Q: Which surface of the target does this antibody Fv cover? The target is a NIF system FeS cluster assembly NifU C-terminal domain-containing protein.

Its sequence is: MKERVQEVLDRIRPALQADGGDVELVDIEGGVVKVRLVGACAGCPMSQLTLTNGVERVLKEQIPEVDRVEAV

The starting antibody is: VH: QVQLVQSGAEVKKPGASVKVSCKASGYTSDDYYINWMRQAPGQGLEWMGWIFIRSGETTYADKFQGRVTFTLDTSISTAYMELSRLRSDDTAVYYCARHDAALNFGDLRYWGQGTLVTVSS VL: DVVMTQSPLSLPVTLGQPASISCRSSQSPLDSKGNISLHWYLQKPGQSPQLLIYLDSFRASGVPDRFSGSGSGTDFTLKISRVEAEDVGVYYCMQHVQDITTFGQGTKLEIK

This is the structural model for those sequences.
Amino acid sequence: MKERVQEVLDRIRPALQADGGDVELVDIEGGVVKVRLVGACAGCPMSQLTLTNGVERVLKEQIPEVDRVEAV
Amino acid sequence: QVQLVQSGAEVKKPGASVKVSCKASGYTSDDYYINWMRQAPGQGLEWMGWIFIRSGETTYADKFQGRVTFTLDTSISTAYMELSRLRSDDTAVYYCARHDAALNFGDLRYWGQGTLVTVSS
Amino acid sequence: DVVMTQSPLSLPVTLGQPASISCRSSQSPLDSKGNISLHWYLQKPGQSPQLLIYLDSFRASGVPDRFSGSGSGTDFTLKISRVEAEDVGVYYCMQHVQDITTFGQGTKLEIK
């Protein structure tokens, strides 16, 4: 599962990088994917929540085993 | 679950205006765009523009600049498209559809049911 | 202006056979960072369009795995590995670049 999660994240990283941010895979525990939003994305709680929800939507659609995504 | 419900069909004469509504439900944030498209009978989809719900910022396709206006009533979660100086070739089904501002891929995930506007002389 | 050109515009297919729809853009849907903002929709008879594929190759929820998207540069393809009766309708490619959205002309898929 980790390799599939990283592959999907790599496909969507350009959208974050266009805004000066990025996303890193930190850990996977059961169905919970833990990510870190970095760069310009890191400074605003509302931007982090919005972006985490967007990342979650893509991961859950592409990887059925994913239950949710958390920002760390 | 997100739903977009549009106002009912309209019959208009040339030179009139029409205002189509698109009411959003099942949603709790304002971080999205409402796009407007139309589809003339037997024809393909044509993008008219969007409105960003959080700011009210708009973008209009060049073809419709000057004839179309997008507005909001956030108190009832409703977006509006008004098209003025109607012509017979404005007869079409008008759709609203949403894409999320997060990641801003532009993928139109939720569509209204469509509103038929008939312009007849 | 961006022009999206689909081919074929009419696609009669025998049930159970593969189908392929081409979409060519006059301008790359790739931004400077490599995002492929190219999406596919199906409009079944009498219905609103529905999202099938986003970002070239991701299937939306509920879309069967017989649908796949691929492409590069300005040339993109939607494939259906085995056409079923429920696949009848008009298929649109769509590009979203710099906040501007452009649809292809549509491809009408019919069972022959």

A: It covers a helical face running from Arg11 to Ala18 and from Thr50 to Gln62 of the target, where nonpolar residues lie among charged and polar ones. Numbering is sequential along each chain, and antibody residues are marked heavy or light. All structures and changes in binding described here are computed, and none is measured.

Q: The starting design is the first incumbent, the best so far on which each variant is built. What does light F58L do?

A: Predicted affinity decreases. In CDR-L2, light Phe58 rests against target Arg11, Val58 and Gln62, whereas leucine keeps only Gln62. Light Lys33 gains a salt bridge to target Asp19, but heavy Phe105 and light Asn35 lose their packing on target Ala15 and Pro14, respectively. The ring seems to span a patch that leucine cannot.

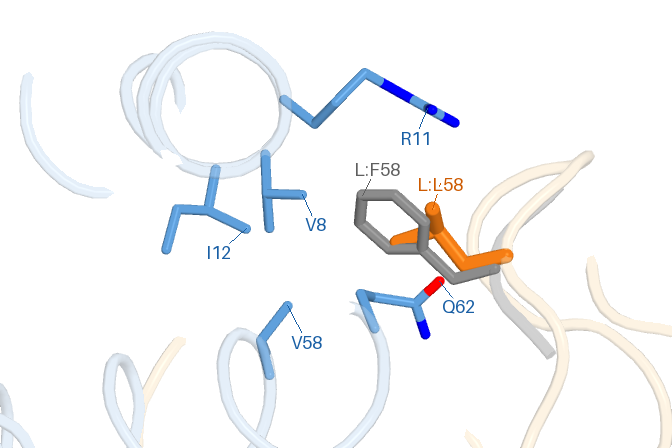
Light F58L is shown with target Val8, Arg11, Ile12, Val58 and Gln62, with the old side chain gray, the new one orange and target residues blue. Only one of the repeated predictions is pictured each time, with dashes for its possible hydrogen bonds; the description keeps to bonds found in a majority of the models.

Q: And light S61D, in the same loop?

A: It underperforms in silico. Light Ser61 hydrogen-bonds to target Glu61 through both backbone and side chain. Aspartate merely touches that glutamate, and the same packing on target Pro14 and Ala15 disappears. Putting a negative charge beside another, in place of a hydrogen-bond donor, is a likely cause.

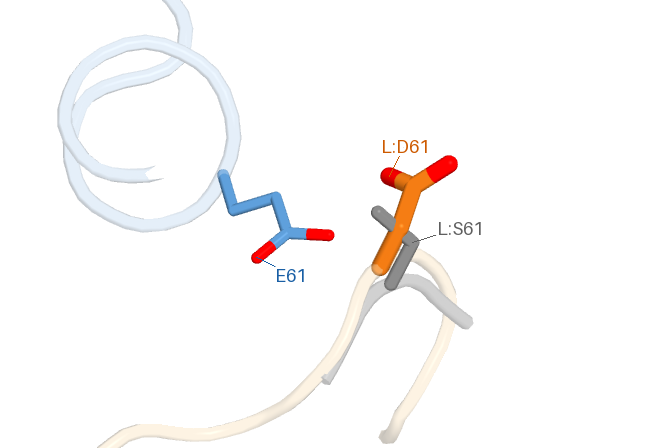
Light S61D is shown beside target Glu61.

Q: What happens with heavy D107Y, in CDR-H3?

A: Predicted affinity decreases sharply. Heavy Asp107 only grazes target Arg57. With tyrosine the antibody sits differently, and the new side chain packs against and hydrogen-bonds to target Asp19. Those contacts apparently fail to make up for leaving the earlier arrangement.

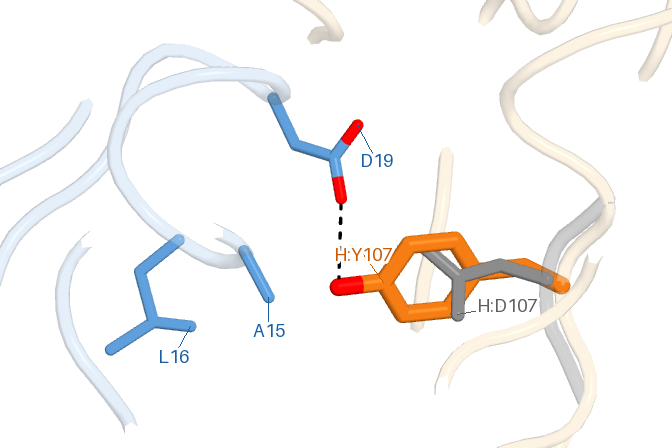
Heavy D107Y is shown with target Ala15, Leu16 and Asp19, with the old binder laid onto the new pose.

Q: What about glutamine there, heavy D107Q?

A: This variant is expected to be a much weaker binder, and it has no reliable placement on the target. Both replacements remove a negative charge near target Arg57, so the aspartate may help electrostatically or by shaping its loop. Its marginal contact alone does not explain the loss.

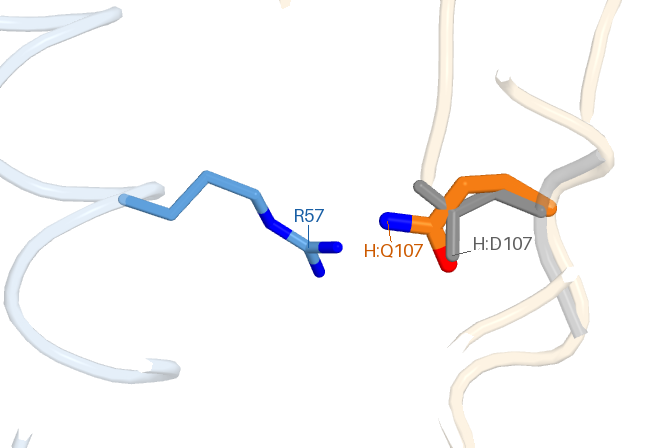
Heavy D107Q is shown near target Arg57, with the variant laid onto the earlier design's pose.

Q: How does light Y54N fare?

A: It underperforms badly in silico. Although it is a framework residue, light Tyr54 lies against target Glu61 and hydrogen-bonds to both Glu61 and Gln62. With asparagine, the modelled complex is too uncertain to read. The shorter side chain probably cannot reach those partners.

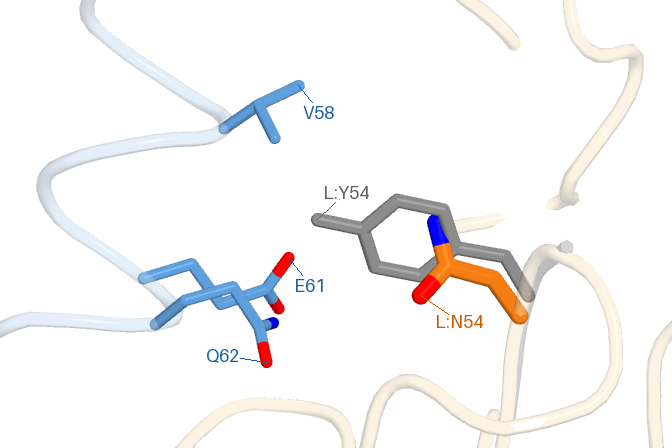
Light Y54N is shown with target Val58, Glu61 and Gln62.

Q: Back in CDR-H3, what does heavy L103Y give?

A: It is expected to be a weaker binder. Heavy Leu103 nestles against target Leu16 and Gly54. Tyrosine keeps both, adds target Ala15, Leu51 and Val55, and hydrogen-bonds to the Leu51 backbone, while heavy Asp31 gains a hydrogen bond to target Thr50. These added contacts do not explain the decline, though a bulky, polar-tipped ring may suit this nonpolar spot poorly.

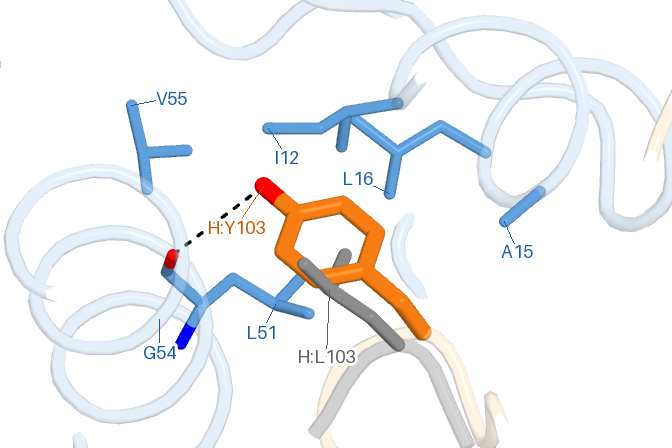
Heavy L103Y is shown among target Ile12, Ala15, Leu16, Leu51, Gly54 and Val55.

Q: And next door, heavy A102Q?

A: Predicted affinity is essentially unchanged, so the incumbent stays. Glutamine touches target Thr50 just as alanine does, and light Phe58 picks up target Val8. There seems to be room for a longer side chain, but little reward.

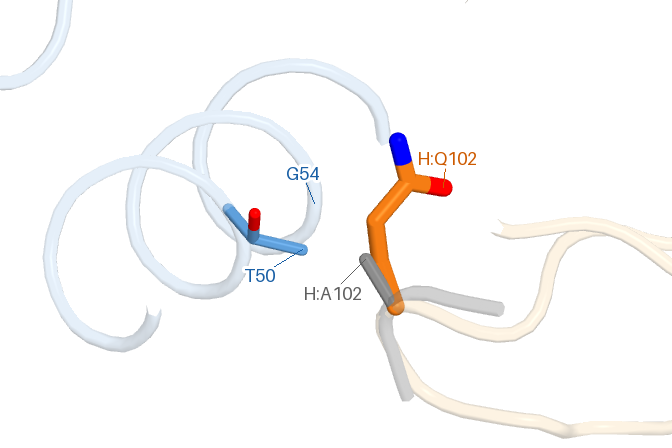
Heavy A102Q is shown with target Thr50 and Gly54.

Q: What is the result for light F58E?

A: The variant underperforms in silico. The phenylalanine's contacts with target Arg11, Val58 and Gln62 give way to another binding arrangement, where glutamate touches target Met46 and Thr50 and hydrogen-bonds to the latter. Together with the leucine result, this suggests that the original patch prefers a broad nonpolar ring.

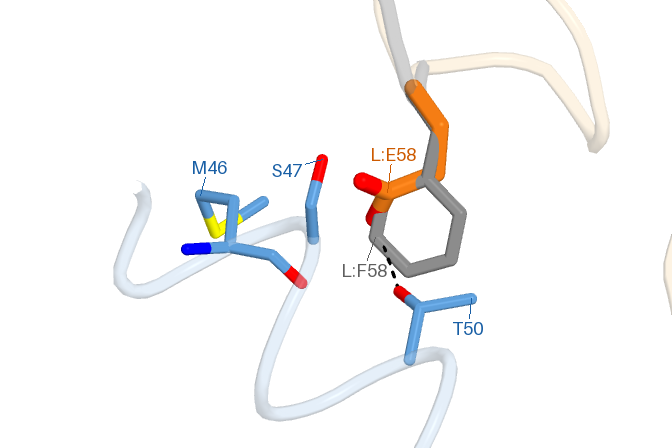
Light F58E is shown with target Met46, Ser47 and Thr50, with the old binder laid onto the new pose.

Q: How about light Y54Q?

A: Predicted affinity decreases steeply, and no dependable binding geometry emerges. Glutamine is longer than asparagine and can also form hydrogen bonds, yet neither stands in for tyrosine at target Glu61 and Gln62. A rigid ring that packs while positioning its hydroxyl may be what counts.

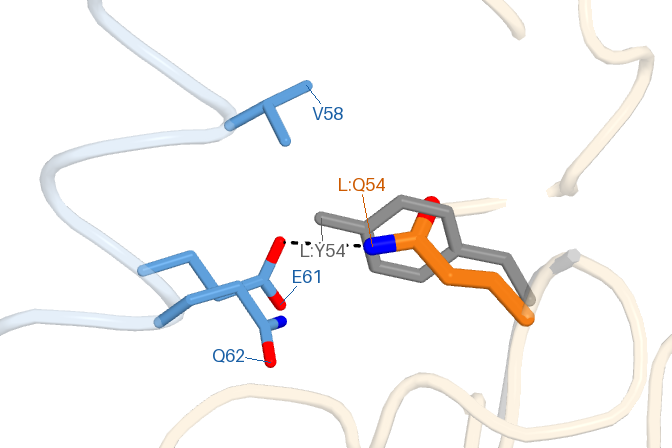
Light Y54Q is shown with target Val58, Glu61 and Gln62.

Q: What does light S57Y do in CDR-L2?

A: It is expected to make a far weaker binder. Light Ser57 hydrogen-bonds to target Arg11, while the tyrosine variant cannot be placed with any certainty. A large ring plausibly crowds a site where a small hydroxyl fits.

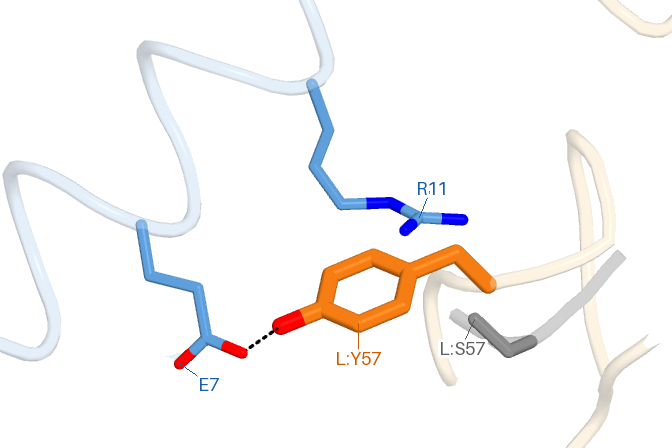
Light S57Y is shown with target Glu7 and Arg11.

Q: And the pair heavy D31Q + light Y54R?

A: It underperforms by a wide margin in silico. In the incumbent, heavy Asp31 of CDR-H1 touches target Thr50, and light Tyr54 engages target Glu61 and Gln62. The variant's contacts cannot be assigned reliably. Losing the tyrosine is a reasonable suspect, given its other replacements, but the two substitutions are not separated here.

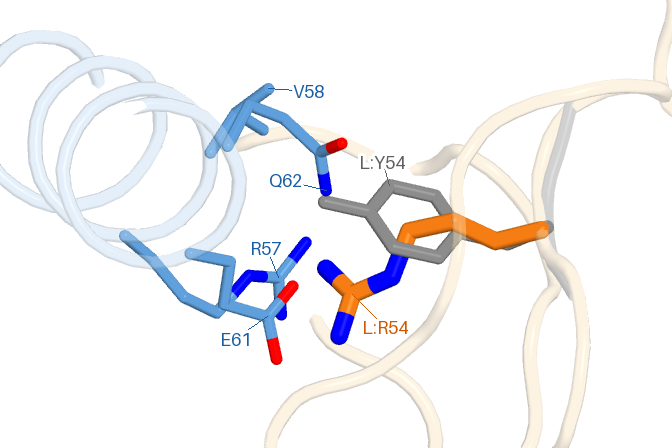
Light Y54R is shown with target Arg57, Val58, Glu61 and Gln62, with the variant laid onto the earlier design's pose.

Q: In CDR-L1, what comes of light K33W?

A: It performs about level with the incumbent in silico and is not kept. Lysine touches target Ala18, and tryptophan spreads across target Pro14, Gln17 and Ala18. Heavy Asp31 also gains a hydrogen bond to target Thr50. Covering more surface here brings no clear predicted benefit.

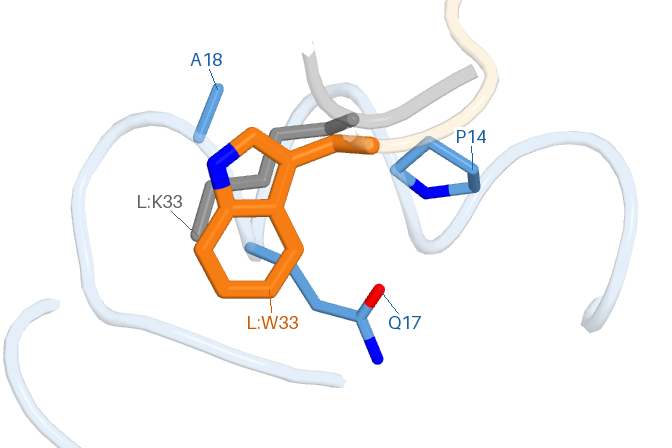
Light K33W is shown with target Pro14, Gln17 and Ala18.

Q: What about heavy D100E + light S37F?

A: Predicted affinity increases, and this variant becomes the incumbent. In CDR-H3, heavy Asp100 forms a salt bridge with target Arg57, whereas glutamate simply lies against it. In CDR-L1, light Ser37 has no consistent partner, whereas phenylalanine reaches target Ala15. Light Tyr54 adds packing on target Val58 and light Phe58 on target Val8, while heavy Arg109 stops packing against target Arg57. The added nonpolar contact may outweigh the lost salt bridge, but neither substitution can take the credit alone.

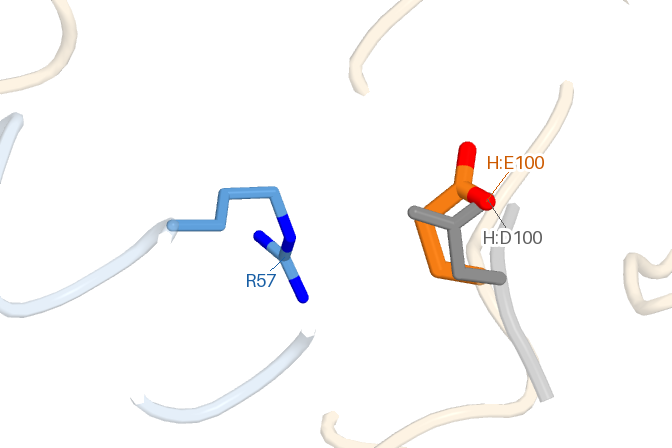
Heavy D100E is shown beside target Arg57.

Q: With both carried forward, what does heavy F105R do?

A: Predicted affinity decreases greatly. Heavy Phe105, in CDR-H3, covers target Ile12 and Ala15, and arginine leaves the complex without a trustworthy arrangement. Those nonpolar side chains offer nothing to offset a buried charge, which probably accounts for the loss.

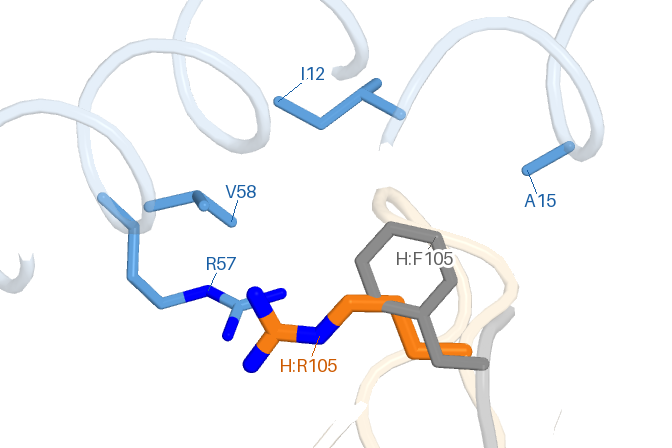
Heavy F105R is shown with target Ile12, Ala15, Arg57 and Val58, with the variant laid onto the earlier design's pose.

Q: And light D99G, in CDR-L3?

A: It outperforms the incumbent in silico and takes its place. Neither aspartate nor glycine makes lasting contact with the target, so the contacts offer no explanation. Removing a charge or freeing the loop's backbone could help indirectly.

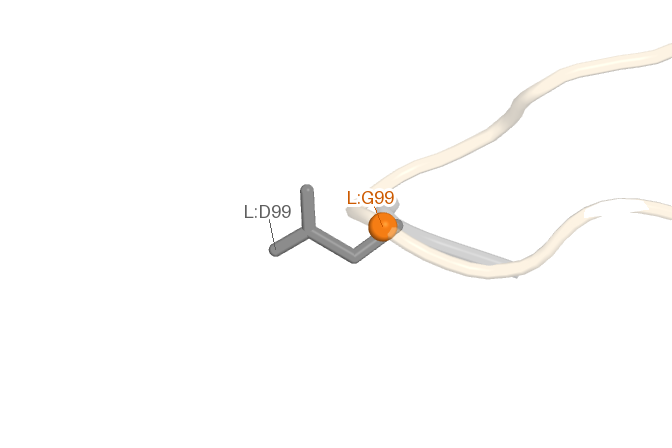
Light D99G is shown with no target residue close enough to be drawn.

Q: On that background, how does heavy R109K + light F58I fare?

A: The variant is expected to be a much weaker binder. Heavy Arg109, in CDR-H3, forms a salt bridge with target Glu61 despite sitting near the positive target Arg57. Light Phe58 covers target Val8, Arg11, Val58 and Gln62. The substitutions preserve charge and nonpolar character, respectively, yet no convincing complex is predicted. Shape and reach may matter, although the blame cannot be divided between them.

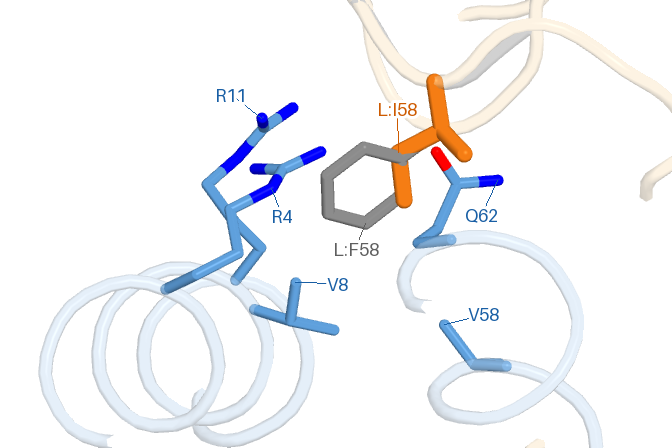
Light F58I is shown with target Arg4, Val8, Arg11, Val58 and Gln62, with the variant laid onto the earlier design's pose.

Q: What happens with light N35P, in CDR-L1?

A: Predicted affinity increases, and the substitution is kept. In the incumbent, light Asn35 touches target Pro14 and hydrogen-bonds to its backbone. Proline gives up that bond and sits against both target Pro14 and Ala18. Its compact nonpolar ring may match this surface better, and may also stiffen the loop.

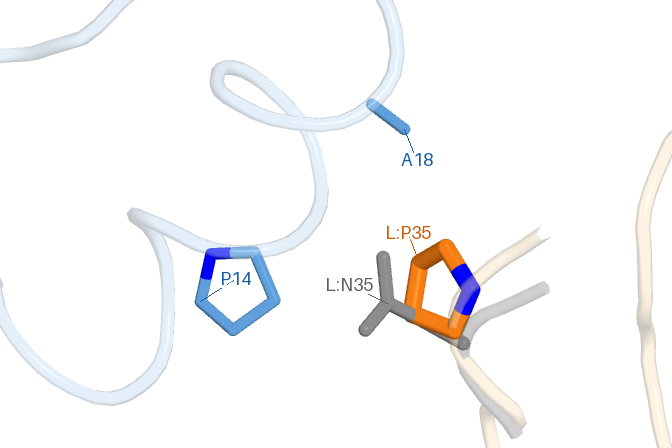
Light N35P is shown with target Pro14 and Ala18.

Q: Which design ranks highest overall?

A: The one carrying heavy D100E + light S37F + light D99G + light N35P. It is expected to be a much stronger binder than the start, and its interface is modelled with confidence.

Its sequence is: VH: QVQLVQSGAEVKKPGASVKVSCKASGYTSDDYYINWMRQAPGQGLEWMGWIFIRSGETTYADKFQGRVTFTLDTSISTAYMELSRLRSDDTAVYYCARHEAALNFGDLRYWGQGTLVTVSS VL: DVVMTQSPLSLPVTLGQPASISCRSSQSPLDSKGPIFLHWYLQKPGQSPQLLIYLDSFRASGVPDRFSGSGSGTDFTLKISRVEAEDVGVYYCMQHVQGITTFGQGTKLEIK

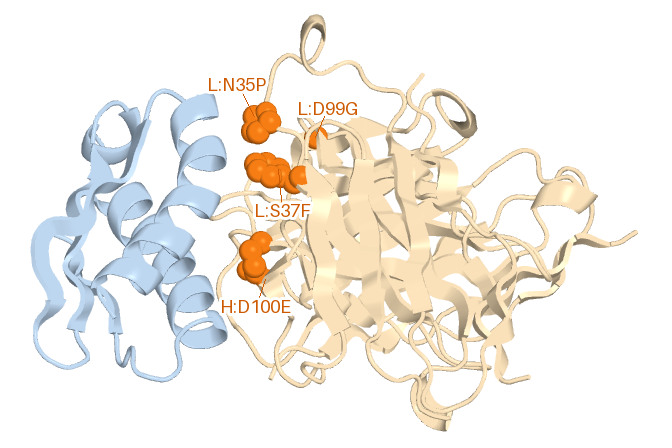
The whole final complex is shown with the target pale blue, the binder pale orange and the side chains that differ from the start as orange spheres.

Q: So what does this target want from a binder?

A: The predictions favor nonpolar side chains of fitting size on its helical face. Heavy Leu103 covers target Ile12, Leu16, Gly54 and Val55, heavy Phe105 and light Phe37 meet at target Ala15, and light Pro35 lies on target Pro14 and Ala18. They also favor aromatic rings at light Tyr54 and light Phe58, around target Val58 and Gln62.

For polar contacts, they favor small hydroxyls at light Ser57 and light Ser61, facing target Arg11 and Glu61. The best design also retains the salt bridge from heavy Arg109 to target Glu61, and backbone hydrogen bonds from light Leu55 and light Arg59 to target Arg11 and Gln62. Heavy Asp107 and light Gly99 are preferred despite little or no direct contact, while heavy Glu100 and light Phe37 are supported only as a pair.

The predictions argue against removing the interface's aromatic rings, placing charge on the nonpolar patch, setting an acid beside target Glu61, or putting tyrosine in place of light Ser57 or heavy Leu103. Extra contacts alone are no guarantee of higher predicted affinity.